# Fitting an antibody to a bacterial pathogenicity locus protein

A tryptophan near the end of the chain was the bulkiest landmark of the binding site on this target, a bacterial protein annotated as "pathogenicity locus". The binder was an antibody Fv. All structures and effects on binding described here were computed, not measured, and may be mistaken.

Target sequence: MKMSEQSKKAILKNLQSLTNVGPAIAKKLYLIGIRTPEEAINADPEDLYRRLQEKLGCHVDRCVLYVFRGAKTGRPWPECSDKPKL

Starting design: VH: QVQLVQSGAEVKKPGSSVKVSCKASGGSSNIYAISWVRQAPGQGLEWMGGIVLIFGTANYAQKFQGRVTITADESTSTAYMELSSLRSEDTAVYYCARTDSEYLLRGIRKYGPLDIWGQGTTVTVSS VL: QSALTQPASVSASPGQSITISCTGTSSDDDDLDGVSWYQQHPGKAPKLLIFDVKPASSGVSHRFSGSKSGNTASLTISGLQAEDEADYYCASEDLADRVVFGTGTKVTVL

In silico complex, binder last:
Amino acid sequence: MKMSEQSKKAILKNLQSLTNVGPAIAKKLYLIGIRTPEEAINADPEDLYRRLQEKLGCHVDRCVLYVFRGAKTGRPWPECSDKPKL
Amino acid sequence: QVQLVQSGAEVKKPGSSVKVSCKASGGSSNIYAISWVRQAPGQGLEWMGGIVLIFGTANYAQKFQGRVTITADESTSTAYMELSSLRSEDTAVYYCARTDSEYLLRGIRKYGPLDIWGQGTTVTVSS
Amino acid sequence: QSALTQPASVSASPGQSITISCTGTSSDDDDLDGVSWYQQHPGKAPKLLIFDVKPASSGVSHRFSGSKSGNTASLTISGLQAEDEADYYCASEDLADRVVFGTGTKVTVL
Repeated sequence: MKMSEQSKKAILKNLQSLTNVGPAIAKKLYLIGIRTPEEAINADPEDLYRRLQEKLGCHVDRCVLYVFRGAKTGRPWPECSDKPKL
Repeated sequence: QVQLVQSGAEVKKPGSSVKVSCKASGGSSNIYAISWVRQAPGQGLEWMGGIVLIFGTANYAQKFQGRVTITADESTSTAYMELSSLRSEDTAVYYCARTDSEYLLRGIRKYGPLDIWGQGTTVTVSS
Repeated sequence: QSALTQPASVSASPGQSITISCTGTSSDDDDLDGVSWYQQHPGKAPKLLIFDVKPASSGVSHRFSGSKSGNTASLTISGLQAEDEADYYCASEDLADRVVFGTGTKVTVL
């Protein structure tokens, strides 16, 4: 295992400390350049979602935006939809 | 426990559309994902797309983008898959299947693992 | 969206063990994680057996087990029985949350 791969595994594990963030979401954050929970919290969730779709070259389910909103605010992502309240 | 019940078999002409329903019953939450998977005779499984039922947000396999529309009616816990511009190669069994809310809520997976499957709906496209 | 590669068929006698491979495309940033395995008998819907090397439920026989290494996941069926004759599919998700099934493996019990 290269030194950068050991760092990547540690980064991915640390990102999973965020609310709503499991292995799949951590990989998405890493793909778009997020390396710390603080970076995710300080970013605009709309911008993260846009960057993810640009990086992948395809539509990503809008629920991922809700996940990014909840990670920023510490709220479960179903409470973070476009609807006024669940 | 959750059960998925699909609408009945369909015989269609080329160029038409088909809409298959998948009603979820049981369970204590509408926070889960429904996938649509088809299987042509003698062939393997092919994921077409999926939807998060409570929000109606959908995702599609690239092959079906533009021909498939997946929708949901939260009030009846029913998902729908509509495939347009049918061809003979669309003859298949169409399954709905769900991903449990635990995986979805924890951000582990969105459309897998598919732990409960509907009975399948046979769609035959012939002249 | 490319299918995951599986052998087309595997056969063995009752009591033997078989292993079915499931191979994706590897990259520096990508290990094959969270692979699901499905069993399908003729005329029936698929049944989930394994998620991420573990049985998906307590109702899955202990004769089924999963393993993974790099871009390859494997399903092992030990103590092969006649009822294990079926088609087997792996599946995973890409980064856009699209499901990719394997090409499928027909298991024949001799």

H: marks the antibody's heavy chain and L: its light chain; unprefixed residues belong to the target. Numbering is sequential along each chain and follows no antibody scheme.

At the start, H:Phe55 lay against Trp77 and its neighbours, several heavy-chain residues made polar contacts with Asp61, and light-chain aspartates paired with Lys27 and Lys28. Each variant was made from, and compared with, the best design so far.

## H:serine 28 to threonine and H:lysine 110 to phenylalanine

This variant ranked better, and both substitutions were kept. In CDR-H3, H:Lys110 had formed a salt bridge with Asp61. Phenylalanine instead nestled against Ile25, Cys63, Val64, Val67 and Trp77, a nonpolar surface well suited to an aromatic ring. H:Glu74 also gained a salt bridge with Lys83. Position 28 in CDR-H1 made no steady contact either way, so the ring was the likelier cause, though it was not tested alone.

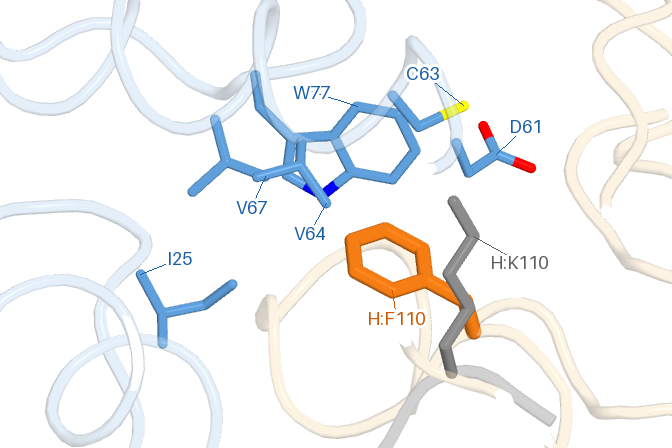
H:lysine 110 to phenylalanine near Asp61, Cys63, Val64 and Trp77, with the old side chain gray, the new one orange and target residues blue. Here and below, any dashes link polar atoms that lie close in one sampled model; the text goes by what most predictions agree on, which may be fewer bonds.

## H:phenylalanine 110 to arginine, L:aspartate 28 to glycine and L:aspartate 33 to phenylalanine

The modelled interaction became far weaker. H:Arg110 held none of the ring's contacts, as might be expected of a charge facing a nonpolar patch. In CDR-L1, L:Phe33 traded a salt bridge with Lys27 for packing against Ala24 and Lys27, while L:Gly28 lost a faint contact with Lys8. The vacated patch and the broken ion pair could both have contributed.

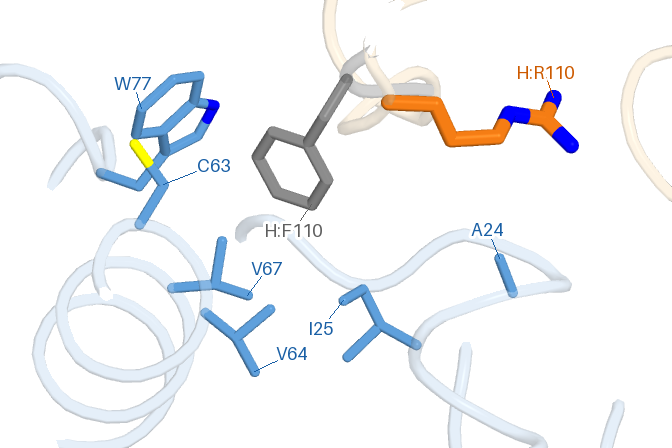
H:phenylalanine 110 to arginine, with Ile25, Cys63, Val64, Val67 and Trp77.

## H:isoleucine 108 to valine

The calculation favored this substitution, and it was carried forward. Isoleucine in CDR-H3 had only grazed Ala24, whereas valine rested against Asn20, Ile25 and Val67. Removing one carbon may have let the loop settle closer, outweighing a backbone hydrogen bond lost between L:Leu95 and Lys28.

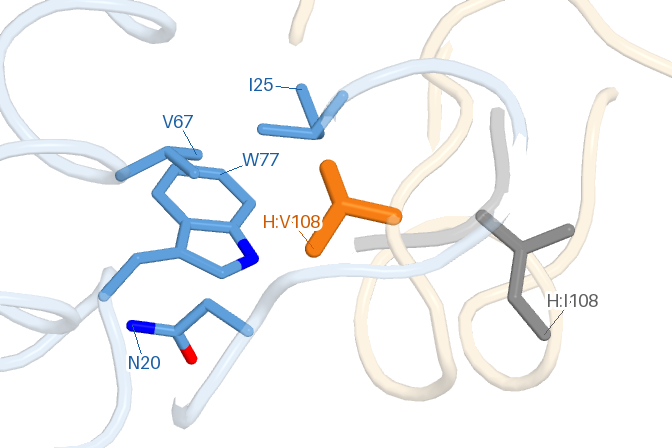
H:isoleucine 108 to valine, with Asn20, Ile25, Val67 and Trp77.

## H:glycine 107 to glutamate, L:aspartate 29 to alanine and L:leucine 95 to valine

Predicted binding was essentially unchanged, and the variant was set aside. H:Glu107 lost glycine's faint contacts around Gly22. L:Ala29 kept the hydrogen bond to Lys8, which used the backbone and needed no carboxylate. In CDR-L3, L:Val95 still touched Leu56 but shifted from Lys27 to Lys28, adding a backbone hydrogen bond there.

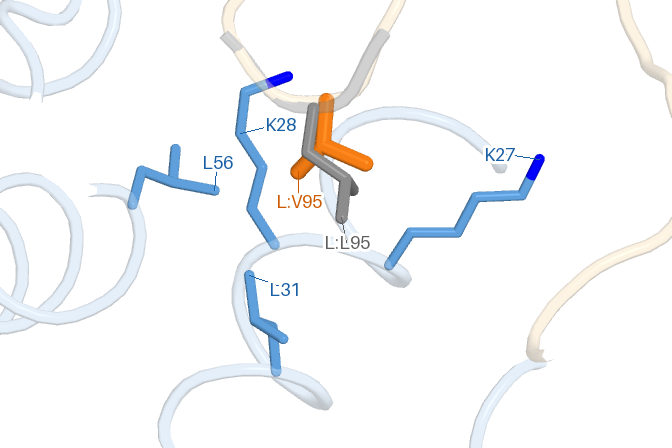
L:leucine 95 to valine, with Lys27, Lys28, Leu31 and Leu56.

## H:arginine 109 to lysine and L:aspartate 97 to phenylalanine

Together these substitutions were predicted to diminish binding sharply. H:Lys109 lost the arginine's contact with Ala24. L:Phe97 in CDR-L3 reached Ala24, Ile25, Lys28 and Val64 but gave up the salt bridge with Lys28, and H:Thr57 lost its hold on Asp61 and Cys63. The new nonpolar contacts apparently could not repay these losses.

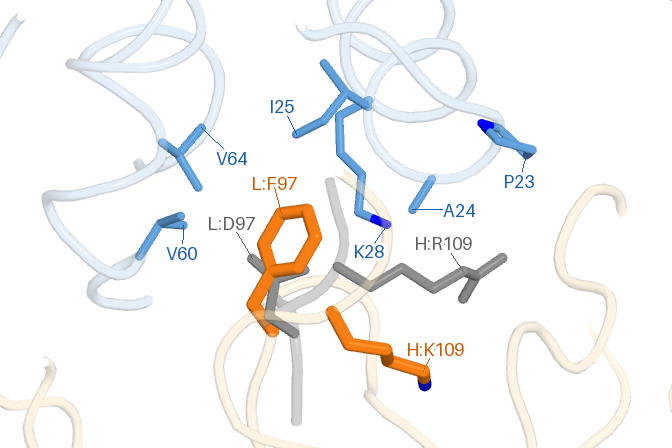
L:aspartate 97 to phenylalanine and H:arginine 109 to lysine, with Ala24, Ile25, Lys28 and Val64.

## H:leucine 53 to valine, H:isoleucine 54 to arginine and H:alanine 58 to threonine

This CDR-H2 variant was a better predicted binder and became the best design so far. Neither H:Val53 nor H:Arg54 touched the target steadily. H:Thr58, however, formed backbone hydrogen bonds with His59 and Asp61, which alanine had only brushed. Alongside it, H:Thr57 gained contact with Arg62 and H:Asn59 with His59. A better-seated loop would explain the gain, but no single substitution could be credited.

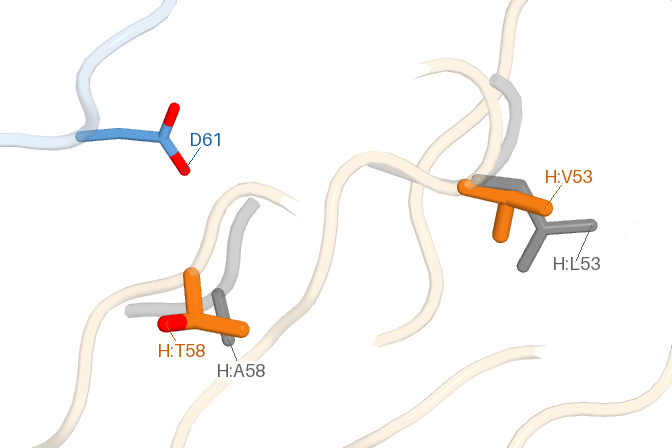
H:alanine 58 to threonine and H:leucine 53 to valine, with Asp61.

## H:valine 52 to isoleucine

The ranking hardly moved, so valine stayed. Both branched side chains leaned on Cys63 from CDR-H2, and the extra carbon found no new partner.

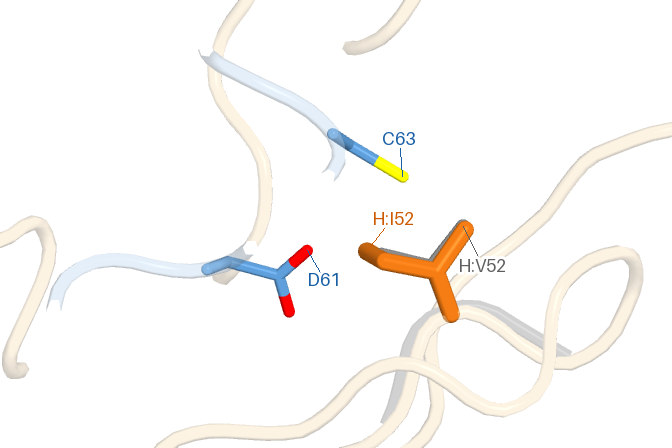
H:valine 52 to isoleucine, with Asp61 and Cys63.

## H:tyrosine 111 to phenylalanine and L:aspartate 28 to histidine

The calculation had no clear preference, and neither substitution was retained. In CDR-H3, H:Phe111 lost the hydrogen bond to Asp61 but still lay against that residue, suggesting that the hydroxyl was dispensable. Position 28 in CDR-L1 remained out of steady contact.

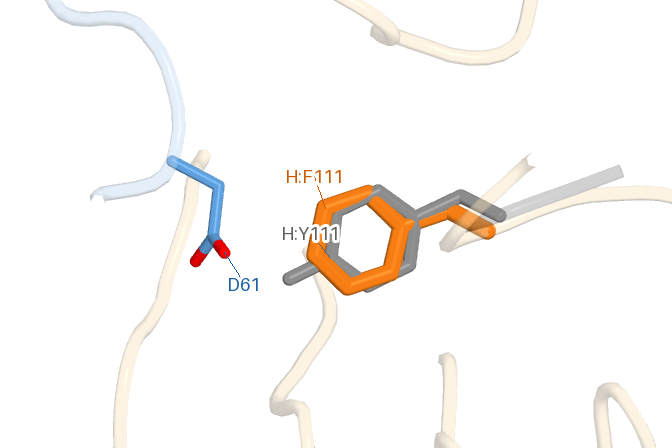
H:tyrosine 111 to phenylalanine, with Asp61.

## L:aspartate 33 to arginine

This charge reversal ranked about the same and was not kept. By now L:Asp33 only skimmed Pro23, Ala24 and Lys27, so there was no steady salt bridge to lose. Arginine brought a like charge near Lys28, and L:Asp31 lost its backbone hydrogen bond to Lys27, yet neither carried an evident cost.

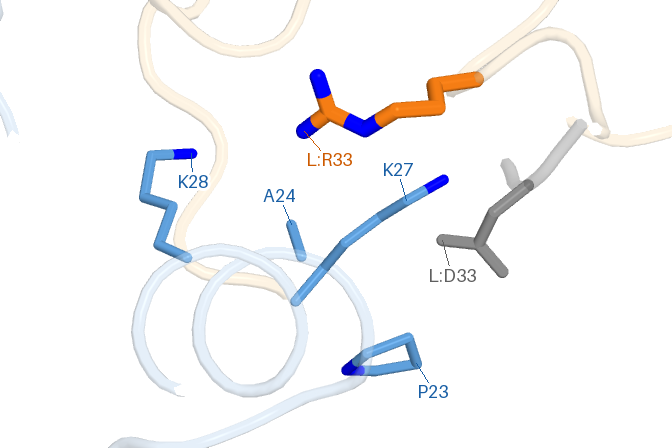
L:aspartate 33 to arginine, with Pro23, Ala24, Lys27 and Lys28.

## H:valine 52 to tyrosine, H:threonine 57 to tryptophan and H:tyrosine 111 to leucine

The variant was strongly disfavored by the calculation. H:Tyr52 reached beyond Cys63 to Trp77, and H:Trp57 spread over Cys63, Tyr66, Trp77 and Ser81, ground already served by H:Phe55, which lost Cys63. Meanwhile positions 57, 58 and 111 all lost their hydrogen bonds to Asp61, and H:Leu111 made no steady contact. The large rings probably crowded CDR-H2 out of position.

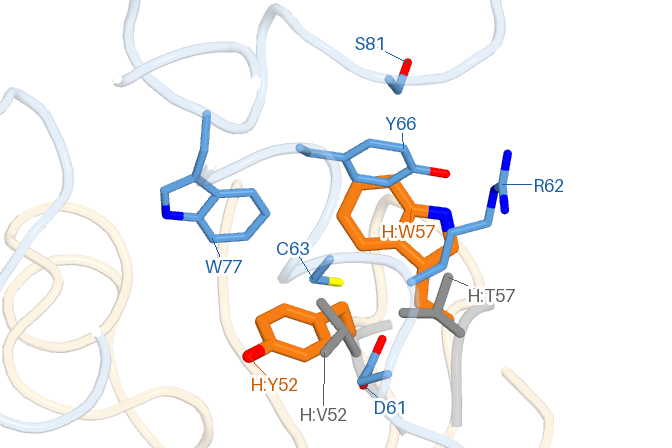
H:threonine 57 to tryptophan and H:valine 52 to tyrosine, with Asp61, Cys63, Tyr66 and Trp77.

## H:phenylalanine 110 to valine, L:alanine 96 to tyrosine and L:aspartate 97 to tyrosine

This combination ranked far worse. H:Val110 retained Cys63 but fell short of Val64 and Trp77. In CDR-L3, L:Tyr96 turned glancing contacts into packing against Leu56 and Cys58, while L:Tyr97 touched Lys28, Val60 and Val64 at the price of the salt bridge. Underfilling the nonpolar patch and unpairing Lys28 were both plausible causes.

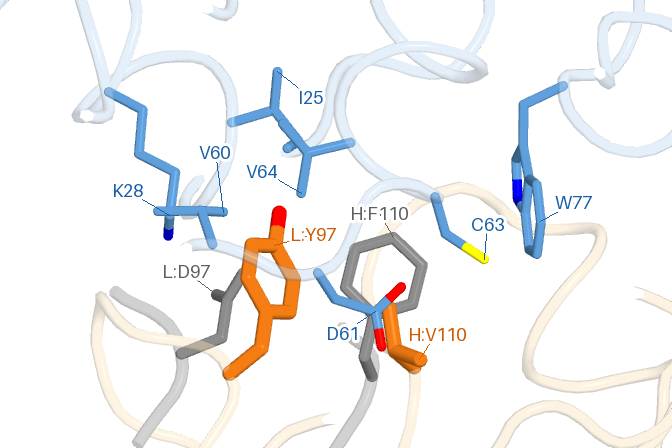
L:aspartate 97 to tyrosine and H:phenylalanine 110 to valine, with Lys28, Cys63, Val64 and Trp77.

## L:serine 27 to threonine

The modelled interaction was about as strong as before, and serine remained. Neither residue at this CDR-L1 position met the target steadily, so the added methyl had little to act on.

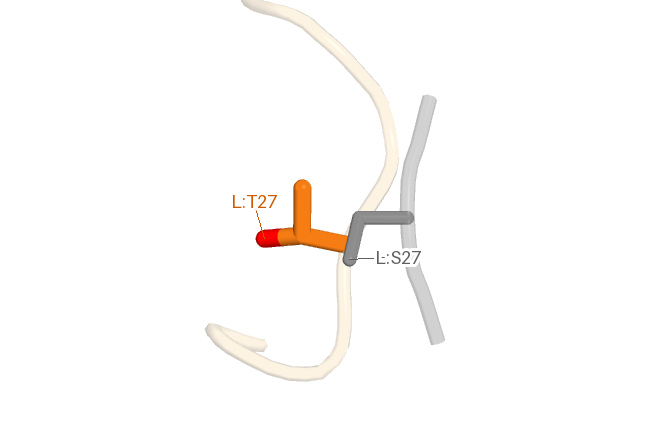
L:serine 27 to threonine, with no target residue near enough to be drawn.

## H:arginine 109 to glycine, L:leucine 95 to valine and L:aspartate 97 to glutamate

The result was a poorer predicted binder. L:Glu97 preserved the salt bridge with Lys28, and L:Val95 again shifted from Lys27 to Lys28. H:Gly109 lost Ala24, and its neighbour H:Val108 let go of Asn20 and Ile25. Since L:Val95 had been tolerated in an earlier combination, a more flexible CDR-H3 was the leading suspect.

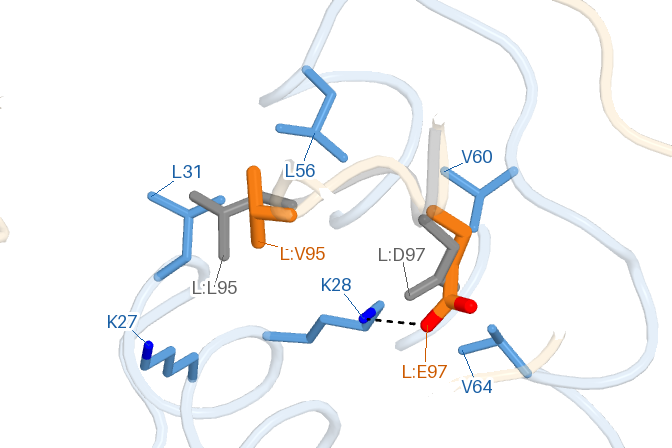
L:leucine 95 to valine and L:aspartate 97 to glutamate, with Lys27, Lys28, Leu31 and Leu56.

## H:asparagine 59 to threonine and L:aspartate 29 to asparagine

This pair made little difference to the ranking and was dropped. H:Thr59 exchanged contact with His59 for a hydrogen bond to Asp61, but H:Thr58 lost its own bond to Asp61, so the changes may have cancelled. L:Asn29 kept only a faint contact with Lys8 in place of the backbone hydrogen bond.

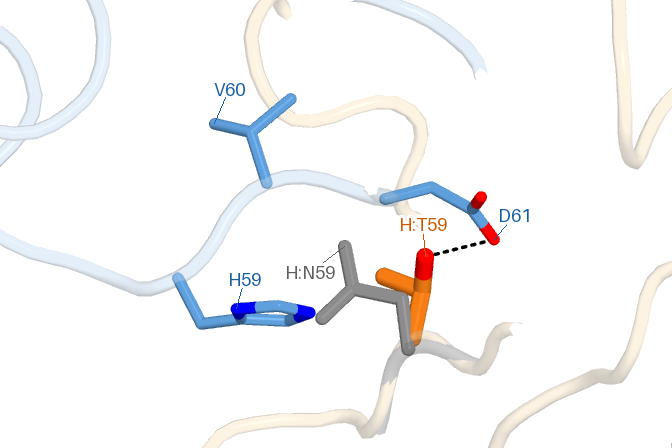
H:asparagine 59 to threonine, with His59, Val60 and Asp61.

## H:phenylalanine 55 to tryptophan and L:leucine 95 to glutamine

The modelled interaction grew weaker. In CDR-H2, H:Trp55 kept all the phenylalanine's partners, reached Lys83 and hydrogen-bonded to Ser81, although H:Arg54 now sat near the like charge of Lys83. Polar L:Gln95 gained a backbone hydrogen bond to Lys28 and kept Leu56, but lost Lys27 and Leu31. Either the repulsion or the thinner nonpolar packing might have been responsible.

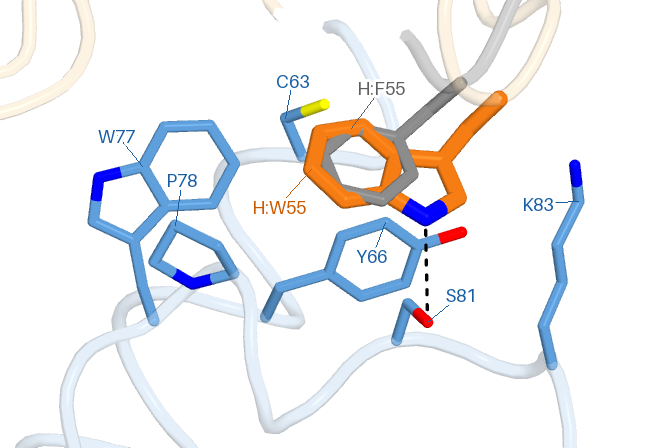
H:phenylalanine 55 to tryptophan, with Tyr66, Trp77, Pro78, Ser81 and Lys83.

## H:glycine 107 to alanine, L:aspartate 31 to isoleucine and L:alanine 96 to valine

The calculation disfavored this variant. H:Ala107 lost light contacts with Gly22 and Pro23. L:Ile31 removed a like charge near Glu5 but also lost the backbone hydrogen bond to Lys27. L:Val96 pressed against Leu56 and Cys58, while L:Arg98 lost Cys58 and H:Thr58 lost its bond to Asp61. Added bulk may have displaced neighbouring contacts, though the cause was not isolated.

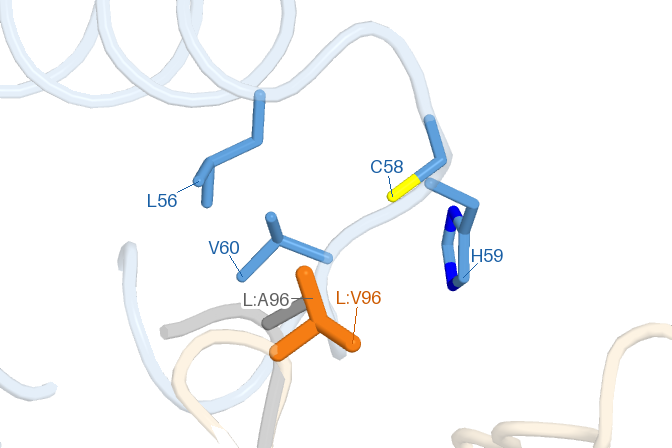
L:alanine 96 to valine, with Leu56, Cys58, His59 and Val60.

## The best design and what the target asked for

The best design overall carried H:Thr28, H:Val53, H:Arg54, H:Thr58, H:Val108 and H:Phe110. It ranked far better than the start, and its interface was predicted with confidence.

Final design: VH: QVQLVQSGAEVKKPGSSVKVSCKASGGTSNIYAISWVRQAPGQGLEWMGGIVVRFGTTNYAQKFQGRVTITADESTSTAYMELSSLRSEDTAVYYCARTDSEYLLRGVRFYGPLDIWGQGTTVTVSS VL: QSALTQPASVSASPGQSITISCTGTSSDDDDLDGVSWYQQHPGKAPKLLIFDVKPASSGVSHRFSGSKSGNTASLTISGLQAEDEADYYCASEDLADRVVFGTGTKVTVL

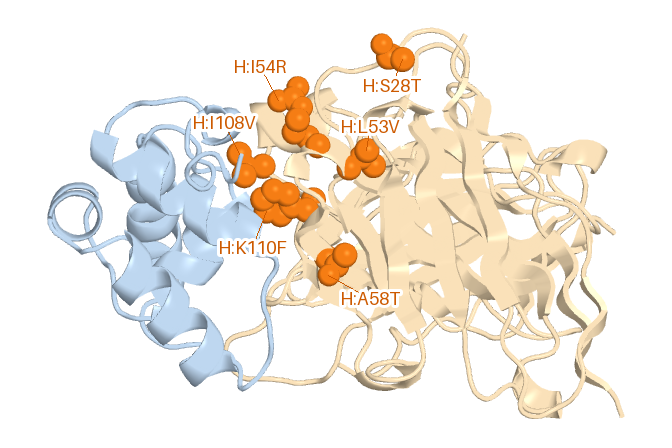
The whole final complex, with the target pale blue, the binder pale orange and side chains that differ from the start as orange spheres.

The predictions favored nonpolar cover for the surface around Cys63 and Trp77: phenylalanine at H:55 and H:110, a compact valine at H:108, and valine or isoleucine at H:52. Along the stretch from His59 to Arg62, they favored small polar residues, with threonines at H:57 and H:58, and a ring at H:111 beside Asp61. Elsewhere, the best-ranked designs kept H:Arg109 against Ala24, an aliphatic residue at L:95 against Leu56, and L:Asp97 paired with Lys28.

The calculation disfavored variants that put a charged or small residue at H:110, crowded H:52 and H:57 with rings, replaced H:Arg109, enlarged L:Ala96, or exchanged the acid at L:97 for an aromatic. These warnings all came from combined substitutions, so each remained an inference. Across them, extra bulk tended to lower predicted binding when it came at the expense of existing salt bridges, hydrogen bonds or close packing.